# Fitting a helical minibinder to a DUF2007 domain

The surface this binder covers, on a bacterial DUF2007 domain-containing protein, is mostly helical. Aromatic rings and a methionine offer nonpolar footholds, alongside serine, asparagine and several acidic side chains. The binder is 65 residues long and meets this surface with two helices.

Target sequence: MPICPNCKYEYVKGIKKCPDCGAELVDELPPEFILNEADWVVVYTTAFDYEAEMLKGNLESAGISATILSQKDSNFPTPGDLSIIKLLVKKEDAESAVTFLNEFKKSLESENEEDETE

Starting binder: QEEEIMPLRRTIRKIRRILRKLARNGEEDSREYRIYLRLYRLLQRILRRLIRELRRRMRRMRRNQ

Folding the sequences together gives this model.
Amino acid sequence: MPICPNCKYEYVKGIKKCPDCGAELVDELPPEFILNEADWVVVYTTAFDYEAEMLKGNLESAGISATILSQKDSNFPTPGDLSIIKLLVKKEDAESAVTFLNEFKKSLESENEEDETE
Amino acid sequence: QEEEIMPLRRTIRKIRRILRKLARNGEEDSREYRIYLRLYRLLQRILRRLIRELRRRMRRMRRNQ
């Protein structure tokens, strides 16, 4: 299970670098050093509030409990990284959530934006 | 914050197209239609809020000049 050694958040399998600080994720940390609850993992990150709320609502419609965590970490300005919003699900739901989110985003991407004739 | 408005409008349009396709196929009673309709309404509320916040910010900036 990938965990950021700096931020101490647990992420879904497949993420190699922390989206917050850029550190390479490690396979293990002792449980007392993990900031998100042991039962919850980050499945998606975004800079946009609407996207986090939309994806949370979509997961909940599929019966997957989800929560949003926004990180307010700017003691100093950081180039290109002002706020990262995390979407978390229970660890047992993580694989299903990632699959569901990927399919949902593919459905949205398949819609043609050029069809605006009315 | 205001940089969210254009991507949000695009997403709403995509969801509206999905809803129209489902309605044409007679699927207005489906679980899929209900999910997208709920998302459509949620995103419209968010968009209205963002537009109101943008207007208030523009008023404050004008006063501070």

Every structure here is a computational prediction, and every outcome is computed from the modelled interface rather than measured. Each variant is built on the current lead, the best design so far, and compared with it.

## The two ends of the first helix

The binder's K14, in the first helix, lies against the target's L108 and E111. If K14→I is the only difference from the starting design, does predicted binding stay the same?

No, it falls sharply, and the binder can no longer be placed on the target with confidence. Lysine offers a flexible stem and a positive tip near an acidic residue, a combination that short, branched isoleucine probably cannot replace.

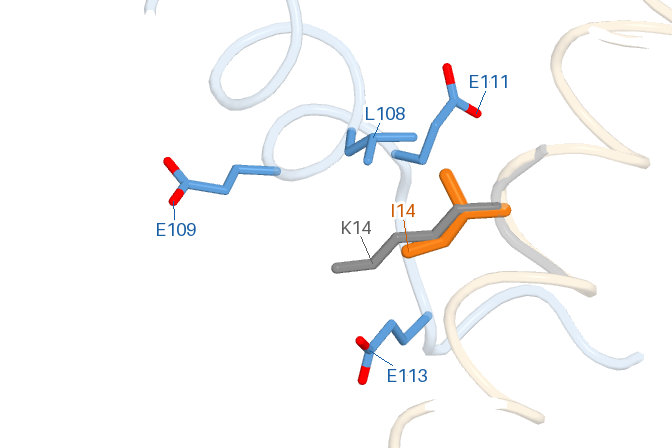
K14→I is overlaid on the earlier design's pose, with the old side chain in gray, the new one in orange and the target's L108, E109, E111 and E113 in blue. Only one of the repeated predictions is pictured each time, with dashes for its possible hydrogen bonds; some don't hold up in repeat predictions, and the text doesn't count them.

Near the start of the same helix, the binder's E4 touches the target's F48 and Y50 and hydrogen bonds to the backbone of D49, whose negative charge is close to its own. What happens to predicted binding with E4→V?

It gets much weaker, and no reliable bound arrangement emerges. Valine removes the like charge, but its side chain cannot hydrogen bond, which suggests that glutamate's contacts are worth more than the repulsion costs.

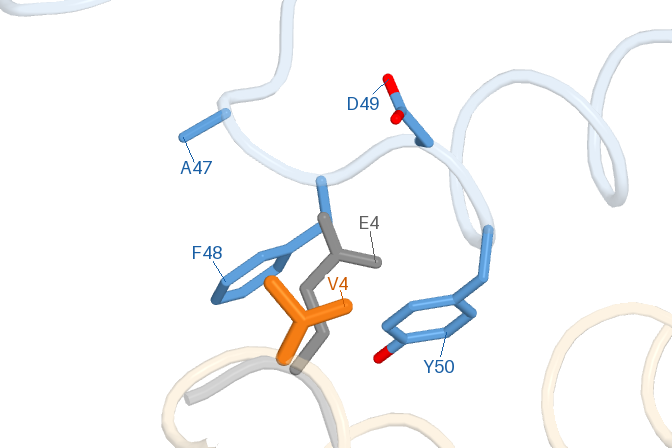
E4→V is overlaid on the earlier design's pose beside the target's A47, F48, D49 and Y50.

## The face of the second helix

The binder's I35 rests against the target's S61. Is the I35→Y variant expected to outperform the current lead, still the starting design?

No, it underperforms badly, and its position on the target becomes uncertain. A tyrosine ring may simply be too bulky for a spot so close to the target's helix.

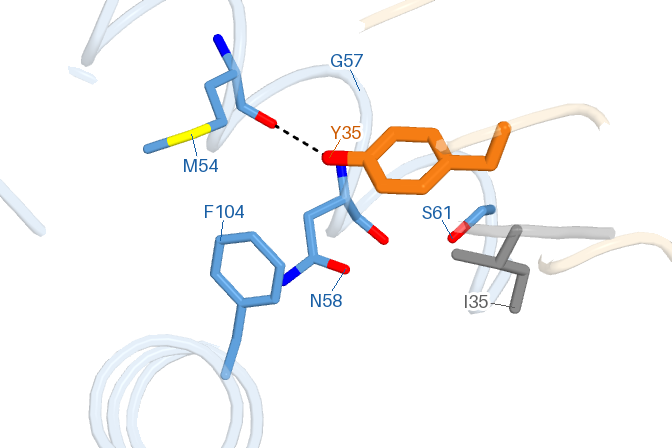
I35→Y is shown with the target's M54, G57, N58, S61 and F104.

Farther along, the binder's I46 contacts the target's Y50 and E53. Should we consider I46→N a downgrade?

Yes, the prediction is a large downgrade, with no dependable placement of the binder. Asparagine is polar and a poor helix former, so it likely gives up a nonpolar contact with the Y50 ring and may also loosen the helix.

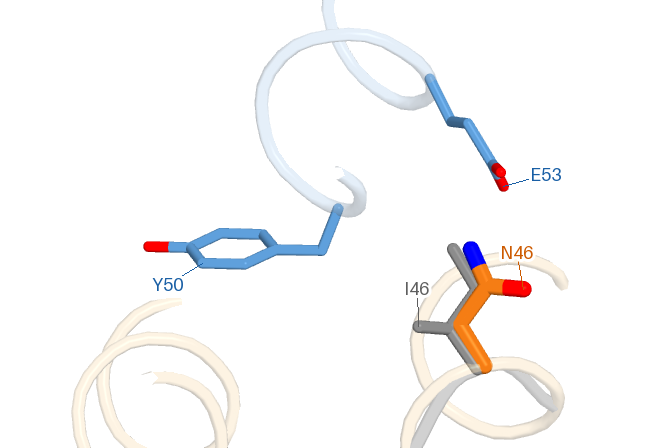
I46→N is overlaid on the earlier design's pose next to the target's Y50 and E53.

Between those two positions, the binder's L39 sits among the target's M54, N58 and F104. With L39→T as the only change, does modelled binding remain the same?

No, it increases, and this variant becomes the current lead. T39 keeps the contact with M54 and forms a hydrogen bond to N58, though it no longer reaches F104. Elsewhere, the binder's T11 and the backbone of its P7 gain hydrogen bonds to the target's Y50. The binder's E4 settles against the target's D49, while its I35 leaves the target's S61. Giving N58 a hydroxyl partner is a plausible source of the gain, and the wider shifts may contribute.

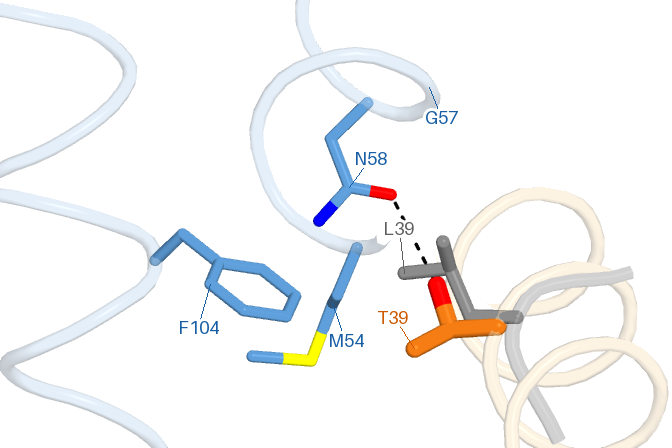
L39→T is shown among the target's M54, G57, N58 and F104.

In this lead, the binder's R31 only grazes the target's S61, A62 and F100. What happens if we go with R31→L?

Predicted binding is roughly unchanged, so the lead keeps its arginine. L31 finds no lasting contact, and the hydrogen bond from the binder's P7 backbone to the target's Y50 disappears. Neither loss seems to cost much.

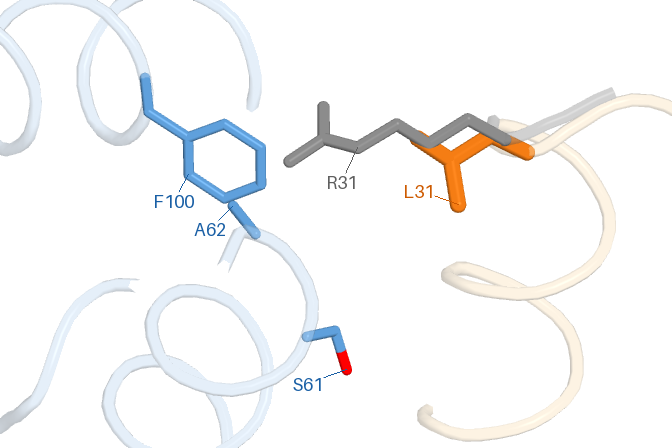
R31→L is shown near the target's S61, A62 and F100.

## Around the target's Y50 and S61

Back on the first helix, the binder's L8 leans on the target's Y50. Does L8→M beat the current lead at predicted binding?

No, it does worse. M8 still touches Y50, but the binder's T11 loses its packing against that ring. The longer methionine may get in the way of a close fit.

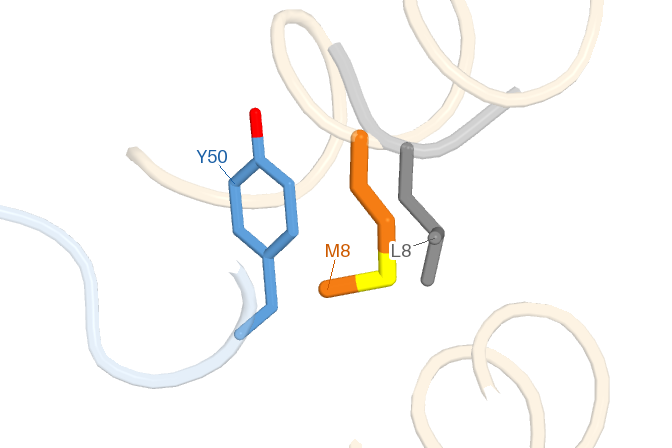
L8→M is shown beside the target's Y50.

The binder's E4 now contacts the target's F48, D49 and Y50 and hydrogen bonds to the backbones of the latter two, still close to the charge of D49. Does E4→K count as a step down?

Yes, a steep one in the prediction, which cannot settle on a bound arrangement. A positive charge beside D49 looks attractive on paper. Lysine's side chain, however, cannot accept hydrogen bonds from backbone NH groups, which is probably glutamate's job here.

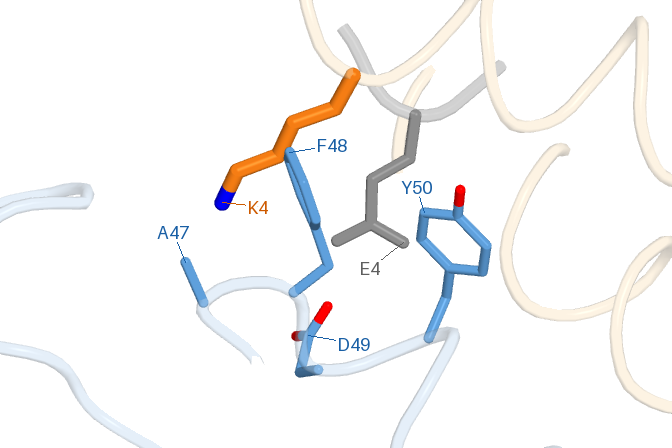
E4→K is shown with the target's A47, F48, D49 and Y50.

On the second helix, the binder's R38 makes only glancing contact with the target's G57 and S61. If R38→N is the sole substitution, is binding expected to stay the same?

Yes, about the same, and the substitution is not kept. N38 merely brushes S61, and the binder's P7 loses its backbone hydrogen bond to the target's Y50. One marginal contact appears to have replaced another.

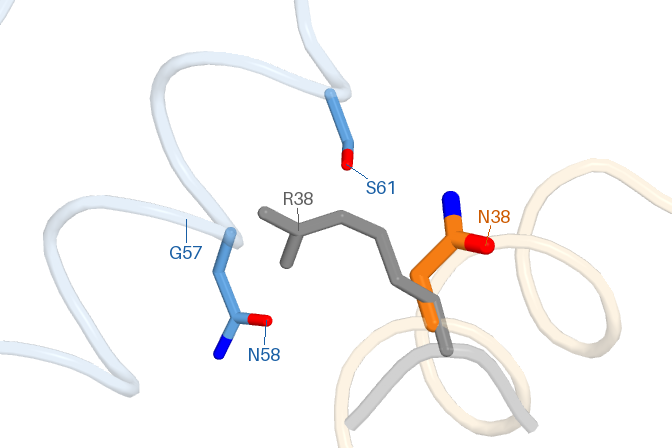
R38→N is shown near the target's G57, N58 and S61.

The lead still has L8 against the target's Y50. What does L8→F do to predicted binding?

It weakens it greatly, leaving the binder without a trustworthy placement. Two aromatic rings can stack well, but only if there is room, and this result, like the one for methionine, suggests that space is tight.

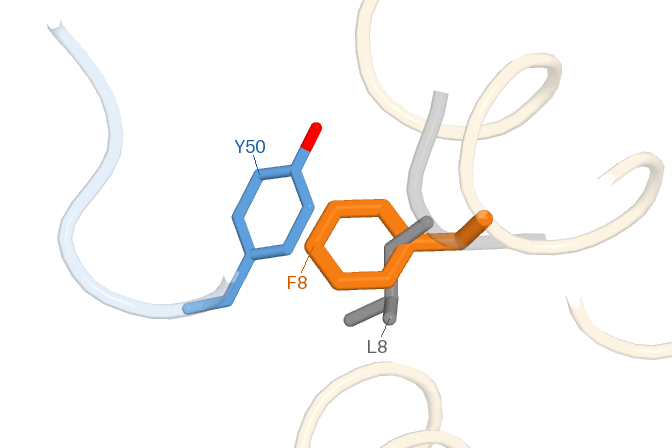
L8→F is shown beside the target's Y50.

The binder's E4 also has aromatic neighbours, the target's F48 and Y50, in addition to its hydrogen bonds with the target's backbone. Is E4→F predicted to outperform the current lead?

No, it falls far short, and how it would sit on the target is unclear. Valine, lysine and phenylalanine differ widely, yet none has a side chain that accepts these hydrogen bonds, which points to the carboxylate as the important feature.

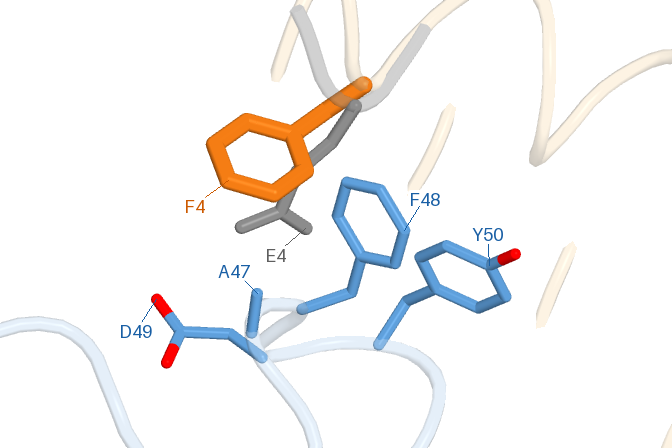
E4→F is overlaid on the earlier design's pose with the target's A47, F48, D49 and Y50.

The binder's P7 touches the target's F48 and Y50, and its backbone hydrogen bonds to Y50. Should P7→M be regarded as a downgrade?

No, it is computed to be essentially a lateral move, and proline stays. M7 makes the same contacts, although the binder's E4 loses its packing against the target's D49. That two such different side chains serve equally suggests a tolerant position.

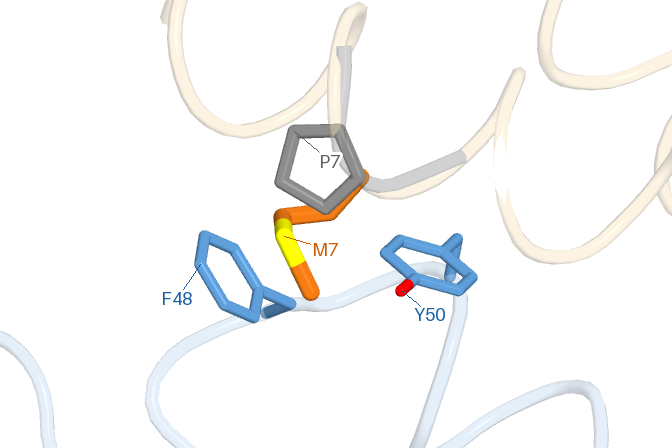
P7→M is shown with the target's F48 and Y50.

Next door, the binder's L8 remains in contact with the target's Y50. If L8→A is the only difference from the current lead, does predicted binding hold steady?

No, it rises, and the new lead carries L8→A + L39→T. A8 still touches Y50. On the second helix, I35 gains contacts with the target's S61 and A62, and T39 reaches the target's F104. Meanwhile the binder's P7 leaves the target's F48, and both P7 and T11 lose their hydrogen bonds to Y50, so those bonds appear dispensable. Small, helix-friendly alanine probably lets the whole binder settle more favorably, which fits the poorer results for methionine and phenylalanine.

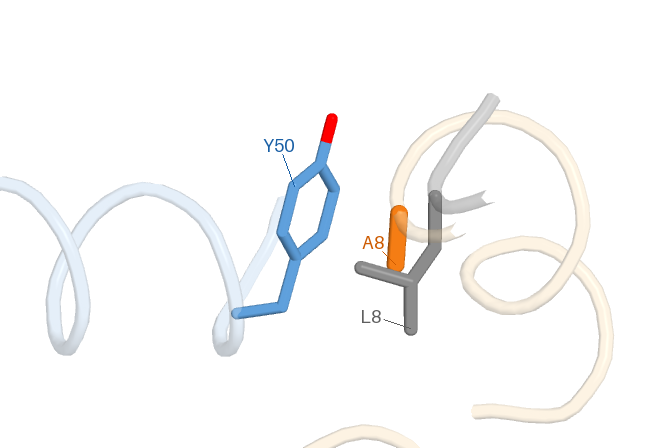
L8→A is shown beside the target's Y50.

## Along the target's helix from Y50 to S61

The binder's T39 now lies against the target's M54 and F104 and hydrogen bonds to N58. What happens to modelled binding with T39→P?

It gets much weaker. P39 touches all three residues but makes no hydrogen bond to N58. The binder's I35 lets go of the target's S61 and A62, and its T11 trades contact with M54 for a hydrogen bond to Y50. Its I15 and I18 newly meet the target's F104 and L108, respectively. These additions do not compensate, likely because proline both removes the hydroxyl and distorts the middle of a helix.

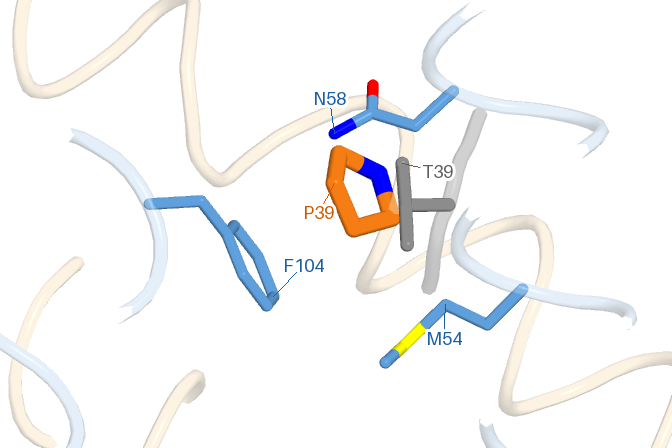
T39→P is shown among the target's M54, N58 and F104.

The binder's I46 still spans the target's Y50 and E53. Does I46→T outdo the current lead in predicted binding?

No, it does far worse. T46 keeps Y50 but loses E53, and the binder's T39 slips away from the target's F104. Threonine is branched like isoleucine but is smaller and polar. Together with the asparagine result, this suggests that the position needs nonpolar bulk.

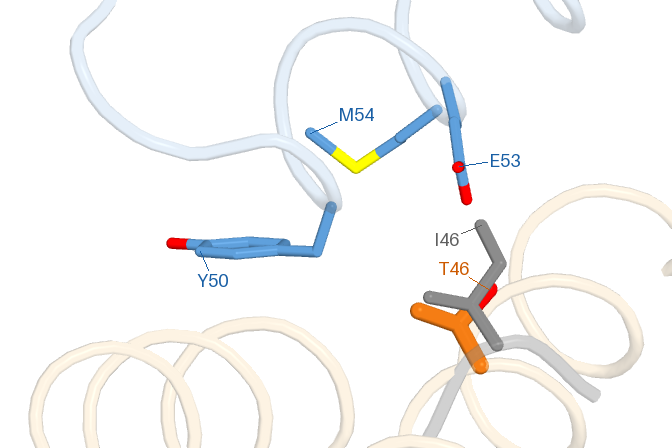
I46→T is shown with the target's Y50, E53 and M54.

The binder's R38 has just a faint contact with the target's S61 in this lead. Should we count R38→D as a downgrade?

No, it is a predicted upgrade and becomes the current lead. D38 sits against S61 and hydrogen bonds to it. A short side chain ending in a carboxylate is a good acceptor for a serine hydroxyl. Since the similarly sized asparagine makes no difference, the charged group may be what matters, although that comparison comes from an earlier lead without A8.

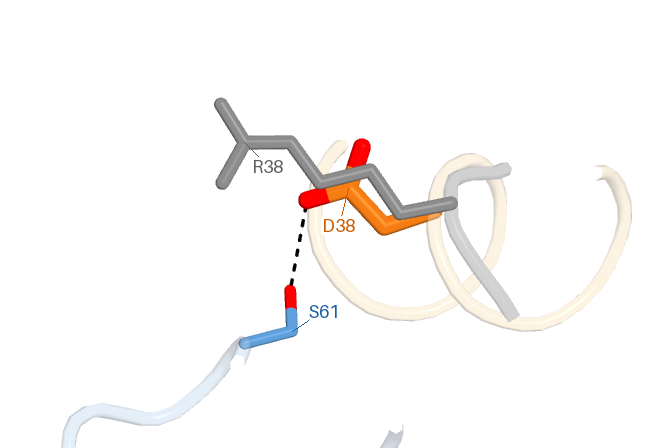
R38→D is shown beside the target's S61.

## The interface as a whole

The best design carries L8→A + R38→D + L39→T. It is predicted to bind far better than the starting design, and its interface is modelled with confidence.

Final binder: QEEEIMPARRTIRKIRRILRKLARNGEEDSREYRIYLDTYRLLQRILRRLIRELRRRMRRMRRNQ

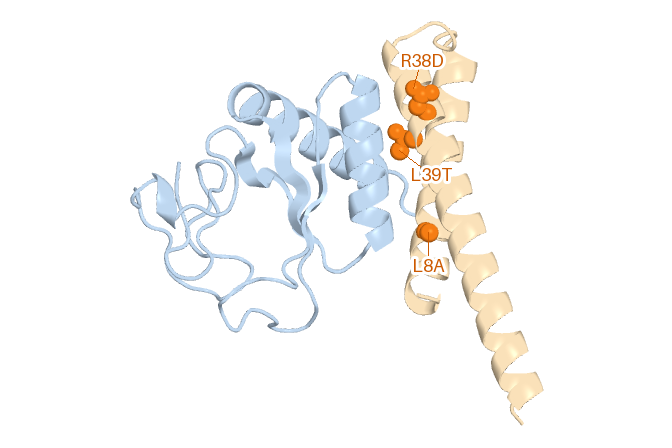
The final complex is shown with the target in pale blue, the binder in pale orange and the side chains that differ from the start as orange spheres.

So what does this target want from a binder? Around its Y50, the predictions favor a glutamate at binder position 4 to hydrogen bond with the backbone of D49 and Y50, despite the nearby like charge. They also favor a small residue such as alanine at position 8 and a nonpolar one such as isoleucine at 46. Farther along the target's helix, they favor short hydrogen-bonding side chains: threonine at 39 for the target's N58 and aspartate at 38 for its S61, with isoleucine retained at 35.

Near the target's E111, lysine is favored over isoleucine at binder position 14. The binder's R17 and K21 form modelled salt bridges to that same glutamate, though no variant tests them. Positions 7 and 31 each tolerate the one substitution tried.

The changes to avoid, by these predictions, are removing the carboxylate at 4, adding length or bulk at 8, placing a large ring at 35, putting proline at 39, and using a small polar residue at 46.